# Minibinder mutations against a DUF6900 protein

The target was the DUF6900 domain-containing protein from Eubacteriales.

Target sequence: MKELSKKELESLVEIARKHIYPVEARGDLETRDNDSEDFLDVSVWSIKAALTAAYELGKESSQNKRSGRKISLTTADGIPESLSNLWYTGDCDIATFTDAVEDSRTGAELVRNLGRLKLFRKFTLQRETDTKIRLKGTDRMGNISYLTVTK

Starting binder: QRRRRRRRRREARRAFLATLRRKLRRVLREIERDSDGGSRYQIEPTIWLDRDDGTVTAADVTARRIN

In silico complex, binder last:
Amino acid sequence: MKELSKKELESLVEIARKHIYPVEARGDLETRDNDSEDFLDVSVWSIKAALTAAYELGKESSQNKRSGRKISLTTADGIPESLSNLWYTGDCDIATFTDAVEDSRTGAELVRNLGRLKLFRKFTLQRETDTKIRLKGTDRMGNISYLTVTK
Amino acid sequence: QRRRRRRRRREARRAFLATLRRKLRRVLREIERDSDGGSRYQIEPTIWLDRDDGTVTAADVTARRIN
């Protein structure tokens, strides 16, 4: 079973505080092993309001997961090299790669920052607009891939 | 403080690596099941980063036939 993240749990507690007065008064939903503190008198309309808000938050959160900065790698030909070809060796994992991208605001910076990494591919700037950077990547065998990063 | 925040981001981003690998393996198996031997595919791994804190919020691998 998949557990909620700390941030997701905090959002649900906030919804409960907003809609259910006894929860607002105690401040949290943690068990305190004390009946006078852990048993709450709650109206049905407060429960309905909190559940409705939580349901809508879940729908909105799912829709918003793909709204941020996008990083895509596309092969030009054939069956792709594995993700390990992008994150080869223990010296360059996905976190290191994405830090280099996050540190880059321009195509020139991106080429420079990726060039410091031990990647399978060498990247050159192909196109840059106000919203996107596109690099052409070539590996040692001549295979071509394209890295697209939104600004 | 800045180094600690950057380390936490890196650790969270690595947690999605297993997800990307799993999705890539699934795509490769689907391509093998399409077993006509002449088909060519373009594979596109993608990640999305939260603009405020840099955490990975989604990851996907897609395949598109190109012949």
């Amino acid at each position: 079973m998949k557990e909620l993240s700390k941030k997701e749990l905090e959002s649900l507690v906030e919804i409960a505080r907003k809609h259910i007065y006894p929860v607002e008064a105690r401040g949290d939903l943690e068990t305190r092993d004390n009946d006078s503190e852990d048993f709450l008198d709650v109206s049905v309309w407060s429960i309905k309001a909190a559940l409705t808000a939580a349901y809508e938050l879940g729908k909105e959160s799912s829709q918003n997961k793909r709204s941020g900065r996008k990083i895509s790698l596309t092969t030009a030909d054939g069956i792709p090299e594995s993700l390990s070809n992008l994150w080869y060796t223990g010296d360059c994992d996905i976190a290191t790669f994405t830090d280099a991208v996050e540190d880059s605001r321009t195509g020139a910076e991106l080429v420079r920052n990726l060039g410091r990494l031990k990647l399978f591919r060498k990247f050159t700037l192909q196109r840059e607009t106000d919203t996107k950077i596109r690099l052409k990547g070539t590996d040692r065998m001549g295979n071509i891939s394209y890295l697209t990063v939104t600004k | 403080q800045r180094r600690r925040r950057r380390r936490r981001r890196r650790e969270a981003r690595r947690a999605f690596l297993a997800t990307l690998r799993r999705k890539l393996r699934r795509v490769l198996r689907e391509i093998e099941r399409d077993s006509d031997g002449g088909s060519r595919y373009q594979i596109e791994p993608t990640i999305w980063l939260d603009r405020d804190d840099g955490t990975v919020t989604a990851a996907d691998v897609t395949a598109r036939r190109i012949n």

All structures and changes in binding reported here were predicted, not measured.

## Trial 1: W48->K/L49->W/D60->Q

In the W48->K/L49->W/D60->Q variant, the binder's predicted hold on the target was much weaker. Binder W48 had rested against target R66 and K70, L49 against target I71, and D60 had formed a salt bridge with target R66. No reliable complex emerged, perhaps because the mutations added a positive charge and removed a negative one beside basic target residues. The starting design remained the baseline.

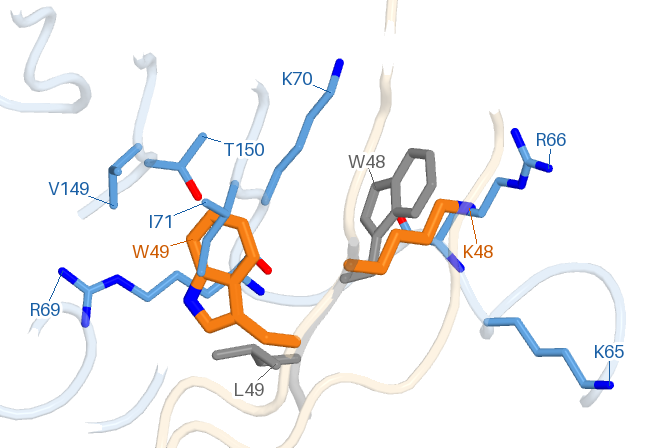
W48->K/L49->W overlaid on the baseline pose, with old side chains gray, new ones orange, and target residues including R66, K70 and I71 blue. Throughout, dashed lines are the polar contacts of just the one model drawn; only those that persist from model to model count as bonds in the text.

## Trial 2: R13->P/R51->L

Computed for R13->P/R51->L: much weaker binding to the target. Binder R13 had formed salt bridges with target D99 and E102, while loop residue R51 had hydrogen-bonded to the backbone of target K151. Neither new side chain could supply those bonds, but the variant's placement was too uncertain to show which loss mattered. Both mutations were dropped.

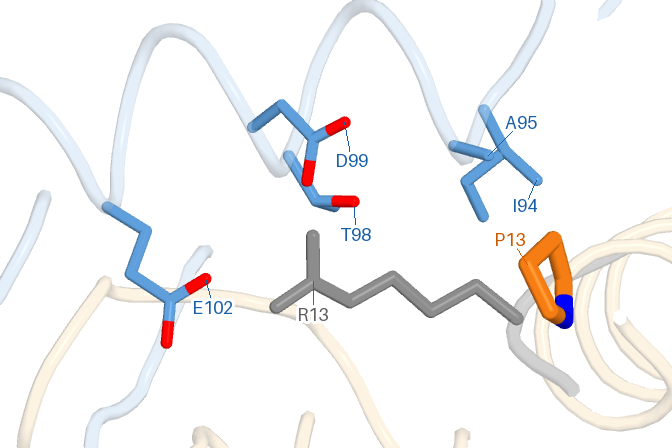
R13->P overlaid on the baseline pose near target T98, D99 and E102.

## Trial 3: R6->Y/L20->V/Y41->T

Predicted binding after R6->Y/L20->V/Y41->T was weaker. In the binder's helix, Y6 lost arginine's salt bridge to target D103, and the shorter V20 no longer reached target L83. Binder position 41 only grazed the target before and after, so the helix mutations seemed the likelier cause. The baseline stood.

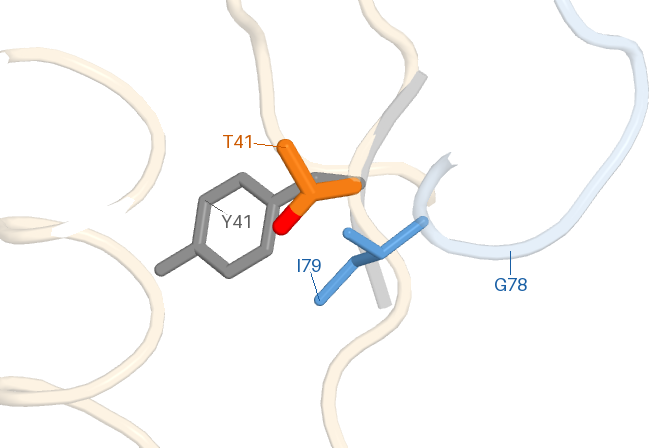
Y41->T beside target G78 and I79.

## Trial 4: R13->A/T46->V

After R13->A/T46->V, the predicted affinity for the target was higher. Binder position 13 gave up its salt bridges to target D99 and E102 and, as alanine, sat against target I94 and A95. On the binder's first strand, V46 kept threonine's contacts with target K70 and S72.

A small nonpolar residue may have fitted the target helix more snugly, and valine is well suited to strands, but neither mutation was tested alone. The gain came even though binder I43 lost its hydrogen bonds to target T75. This variant became the baseline.

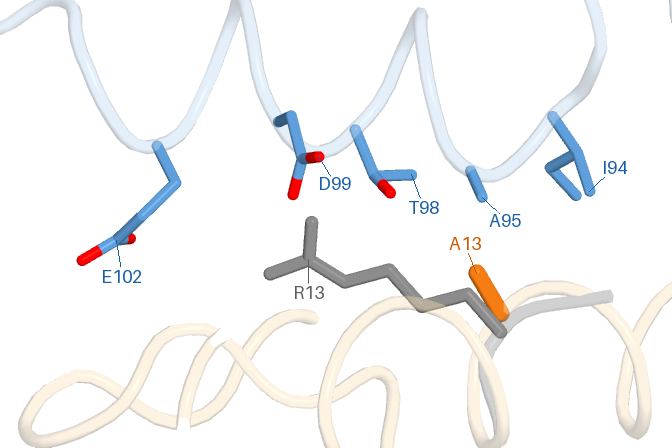
R13->A beside target I94, A95, D99 and E102.

## Trial 5: R14->P/R51->P/A58->G

For the R14->P/R51->P/A58->G variant, the computed binding affinity declined sharply. Binder R14's salt bridge to target D93 disappeared, as did R51's hydrogen bonds to the backbone of target G68 and K151, and G58 only brushed target K65. Proline may also have strained the binder's helix. Nothing was kept.

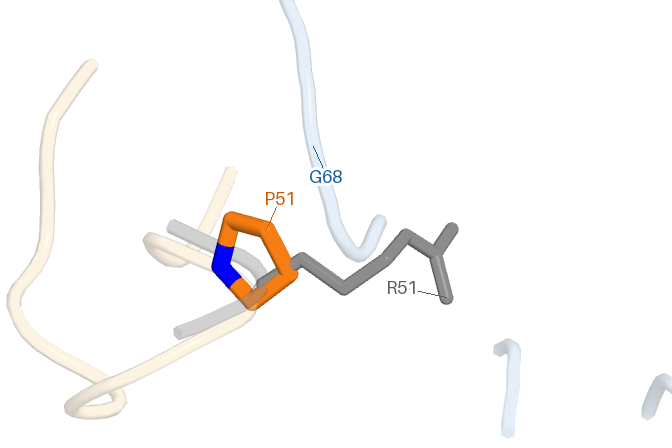
R51->P near target G68, with the old binder overlaid on the new pose.

## Trial 6: R51->M/I66->V

In the R51->M/I66->V variant, the binder's modelled hold was far weaker, with no dependable binding arrangement. Binder I66 had made no lasting target contact, which pointed to position 51. Methionine is long, like arginine, but cannot donate side-chain hydrogen bonds to the target backbone. The baseline was unchanged.

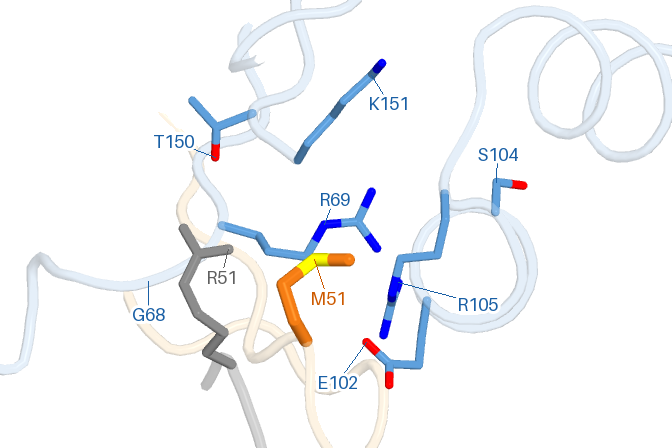
R51->M overlaid on the baseline pose near target G68, R69 and K151.

## Trial 7: P45->R/R51->L/D60->W

Computed for P45->R/R51->L/D60->W: far weaker binding, and no credible complex. Binder P45 had nestled among target L73, L83 and W87, a nonpolar patch probably ill suited to a charge. The other mutations removed the binder's hydrogen-bonding R51 and its acidic partner for target R66, so the blame could not be divided. All were discarded.

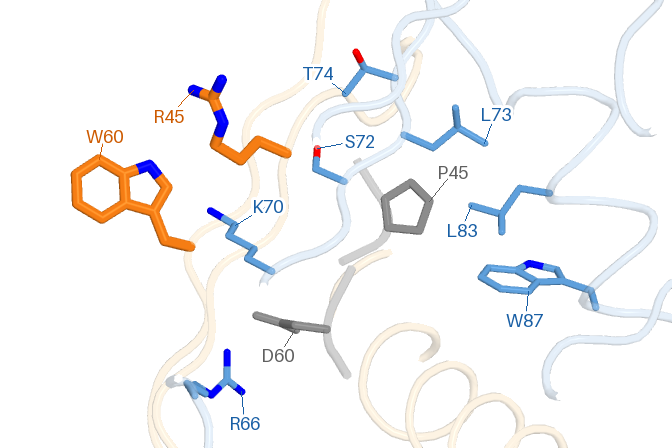
P45->R/D60->W overlaid on the baseline pose near target R66, L73, L83 and W87.

## Trial 8: K23->L/R51->D

Binding after K23->L/R51->D was predicted to be much weaker. Binder L23 removed a positive charge near target R66, in principle a relief. However, binder D51 merely skimmed target G68 and R69, and arginine's bonds to the target backbone were gone, plausibly because a carboxylate cannot donate to carbonyl oxygens. The baseline stayed.

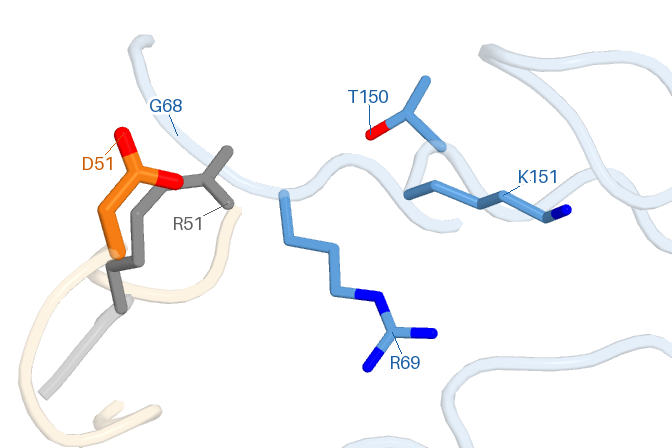
R51->D beside target G68, R69, T150 and K151.

## Trial 9: Y41->Q/V46->N

After Y41->Q/V46->N, the expected affinity was far lower, and the binder could not be reliably placed. Binder Y41 had hardly met target G78, whereas V46 had lain against target K70 and S72. Asparagine favors strands less than valine or threonine does and may have loosened this one, though the tyrosine could also have supported the binder's fold. Neither mutation was retained.

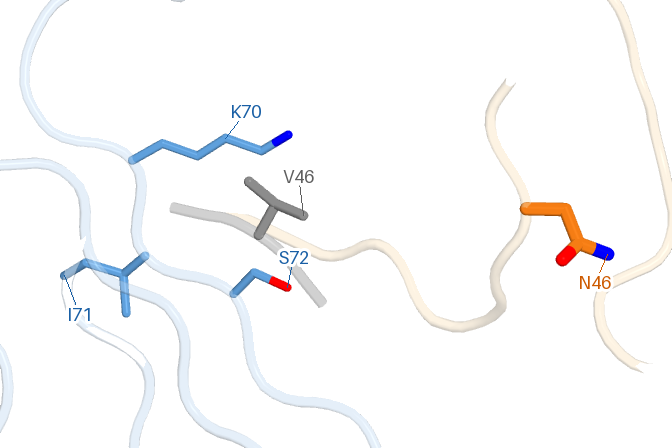
V46->N overlaid on the baseline pose near target K70, I71 and S72.

## Trial 10: A13->P/R14->E/V46->T

For the A13->P/R14->E/V46->T variant, the predicted binding affinity declined. Binder P13 still touched target I94 and A95, and T46 still touched target K70 and S72. The clearest change was at binder E14, which lost the salt bridge to target D93 and the contact with target A95. Reversing the charge near an aspartate probably contributed. The baseline was kept.

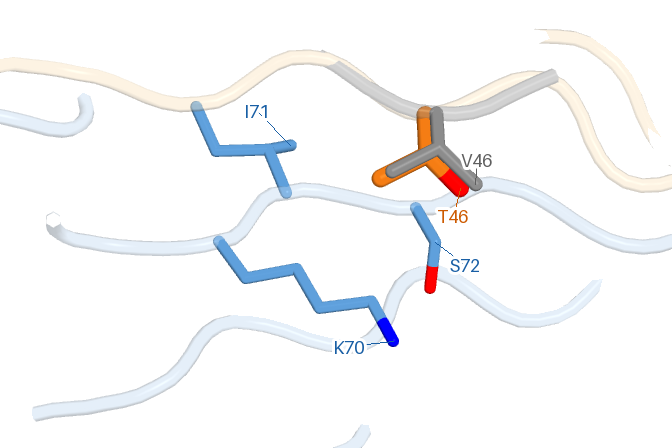
V46->T beside target K70, I71 and S72.

## Trial 11: R10->Y/R21->Y/R51->M

In the R10->Y/R21->Y/R51->M variant, the binder's computed hold was much weaker, and its position uncertain. Binder R10 had formed salt bridges with target D93 and D99, which tyrosine could not reproduce, while R21 had only grazed target Y88. Binder R51 was also replaced, so the cost of losing R10 remained unknown. The variant was set aside.

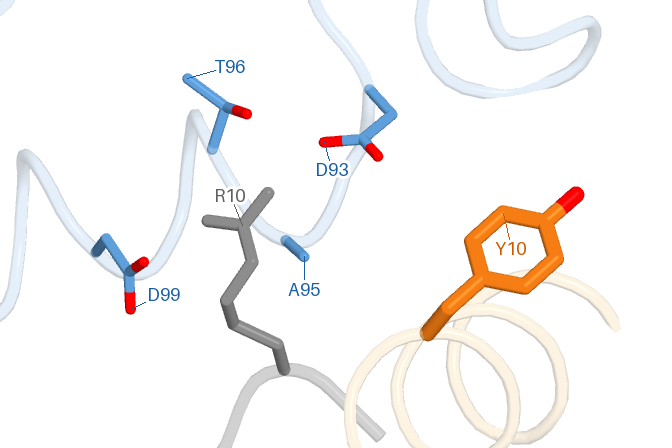
R10->Y overlaid on the baseline pose near target D93, A95, T96 and D99.

## Trial 12: A13->R/V46->T/A58->G

Computed for A13->R/V46->T/A58->G: much weaker binding, without a trustworthy structure. Two mutations undid trial 4, and the third removed the methyl group of binder A58, which had contacted target K65. Flexible glycine may have unsettled the binder's second strand, compounding the loss of the earlier gain. The baseline stood.

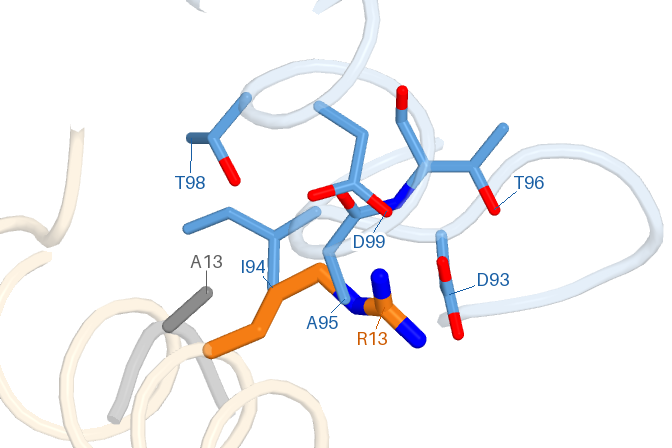
A13->R overlaid on the baseline pose near target I94, A95, T98 and D99.

## Trial 13: R33->A/Q42->E/T57->I

Modelled binding after R33->A/Q42->E/T57->I was far weaker. Binder position 33 made no stable contact either way, and E42 kept glutamine's contact with target T74. Binder I57, lacking a hydroxyl, lost the hydrogen bond to the backbone of target K65, and binder D60 lost its salt bridge to target R66. A loosened second strand seemed the likeliest explanation. The baseline did not change.

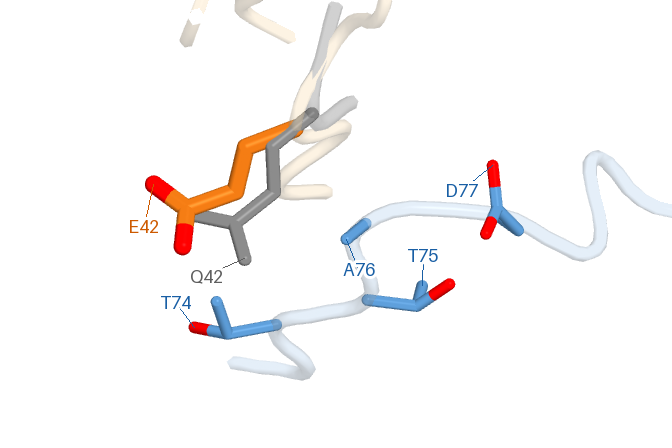
Q42->E beside target T74, T75, A76 and D77.

## Trial 14: R21->Q/P45->R/T57->I

After R21->Q/P45->R/T57->I, the predicted affinity was much lower, and no convincing complex formed. Binder R21 had been peripheral. More plausible causes were the charge at binder position 45, facing target L73, L83 and W87, and the missing hydroxyl at binder position 57. None was carried forward.

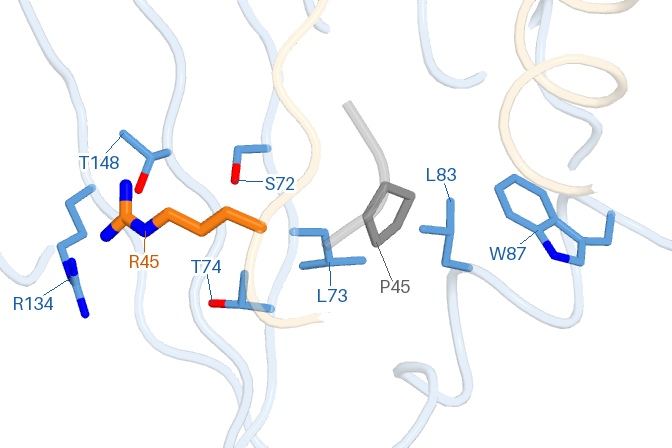
P45->R overlaid on the baseline pose near target L73, L83 and W87.

## Trial 15: V46->M/T57->Y

For the V46->M/T57->Y variant, the modelled binding affinity declined steeply. The binder shifted: its M46 lost contact with target K70 and S72, and its Y57 lay against target Y21 instead of target K65. Larger side chains may not have fitted where compact, branched ones had sat. The baseline remained.

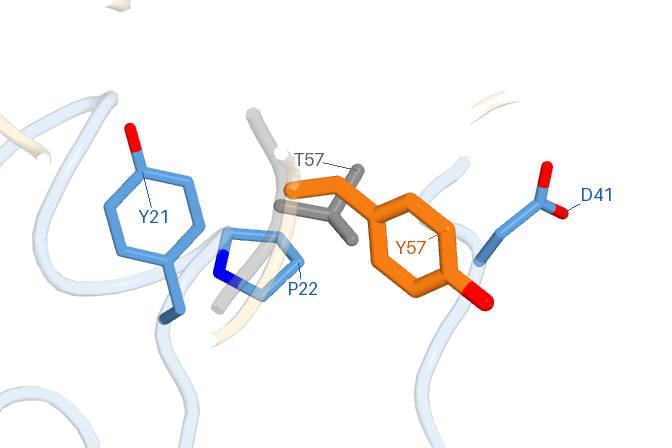
T57->Y near target Y21, P22 and D41, with the old binder overlaid on the new pose.

## Trial 16: R51->P/A59->L

In the R51->P/A59->L variant, the binder's predicted hold was far weaker. Binder P51 still touched target G68 but made none of arginine's hydrogen bonds, and L59 lost alanine's faint contact with target R66. The binder moved, perhaps for lack of its loop anchor, and its R6 lost a salt bridge to target D99. Both mutations were dropped.

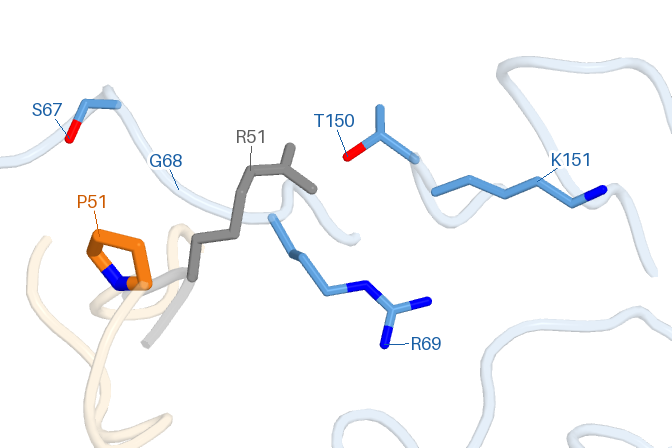
R51->P beside target G68, R69 and K151.

## Trial 17: K23->Q/Q42->Y/A59->Y

Computed for K23->Q/Q42->Y/A59->Y: far weaker binding to the target. Binder Q42 had rested on target T74, while binder K23 and A59 had been near target R66. The tyrosines may have crowded the interface, but without a reliable structure the contacts offered no explanation. The baseline was retained.

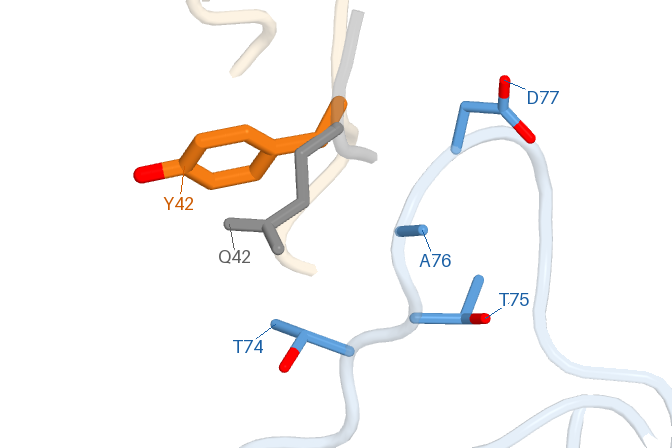
Q42->Y overlaid on the baseline pose near target T74, T75 and D77.

## Trial 18: R21->Q/Q42->E/P45->I

Predicted binding after R21->Q/Q42->E/P45->I was stronger. Binder I45 kept the backbone hydrogen bond with target L73, while its side chain met target L86 in place of target L73, L83 and W87. Binder E42 stayed on target T74, Q21 only brushed target L83, and I43 regained backbone pairing with target T75.

Isoleucine is nonpolar and suits a strand better than proline, so it may have improved the pairing, although its effect was not isolated. R21->Q and Q42->E had each appeared in a rejected variant containing T57->I, which added to the suspicion on that mutation. This variant became the baseline.

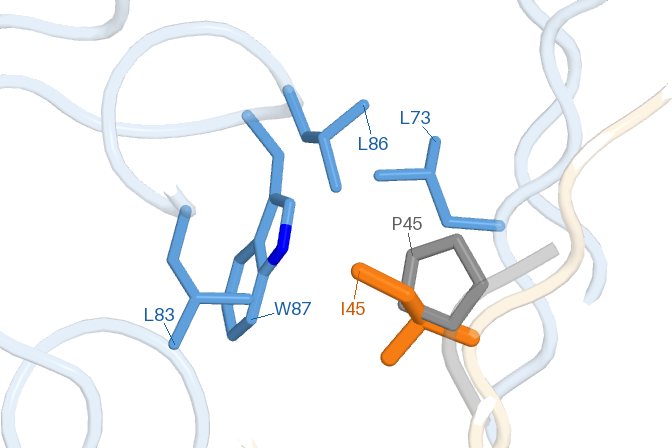
P45->I near target L73, L83, L86 and W87, with the old binder overlaid on the new pose.

## R13->A/R21->Q/Q42->E/P45->I/T46->V

The best design combined trials 4 and 18 and was predicted to bind far better than the start, with a confidently modelled interface.

Final binder: QRRRRRRRRREAARAFLATLQRKLRRVLREIERDSDGGSRYEIEIVIWLDRDDGTVTAADVTARRIN

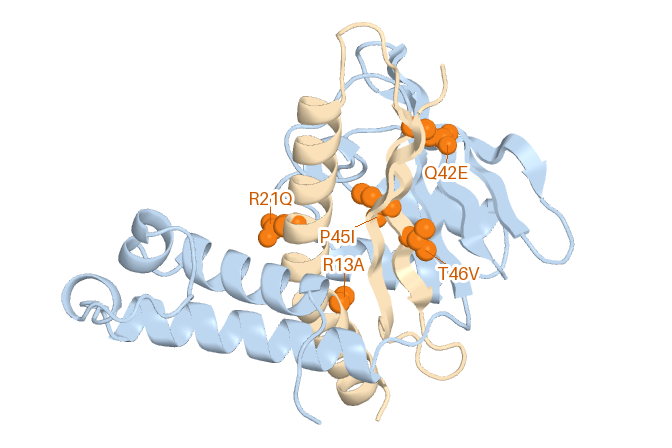
The final complex, with the target pale blue, the binder pale orange and the mutated side chains as orange spheres.

The predictions favored a binder strand whose positions 43, 45, 47 and 49 paired backbone to backbone with target T75, L73, I71 and R69. Branched nonpolar residues suited those positions and binder position 46, with aromatic W48 lying against target R66 and K70.

On the binder's helix, they favored arginines at 6, 9, 10 and 14 facing acidic target D93, D99 and D103, a small alanine at 13 against target I94 and A95, and leucines at 20 and 24 on target L83. Elsewhere they favored hydrogen-bond donors to the target backbone, binder R51 and T57, along with binder A58 and an acidic D60 opposite target R66. Every variant that replaced binder R51 or T57 was predicted to bind far worse, though each carried other mutations too.

The predictions argued against losing those donors and, more tentatively, against giving the binder a positive charge at 45, an acid at 14, asparagine or methionine at 46, or glycine at 58.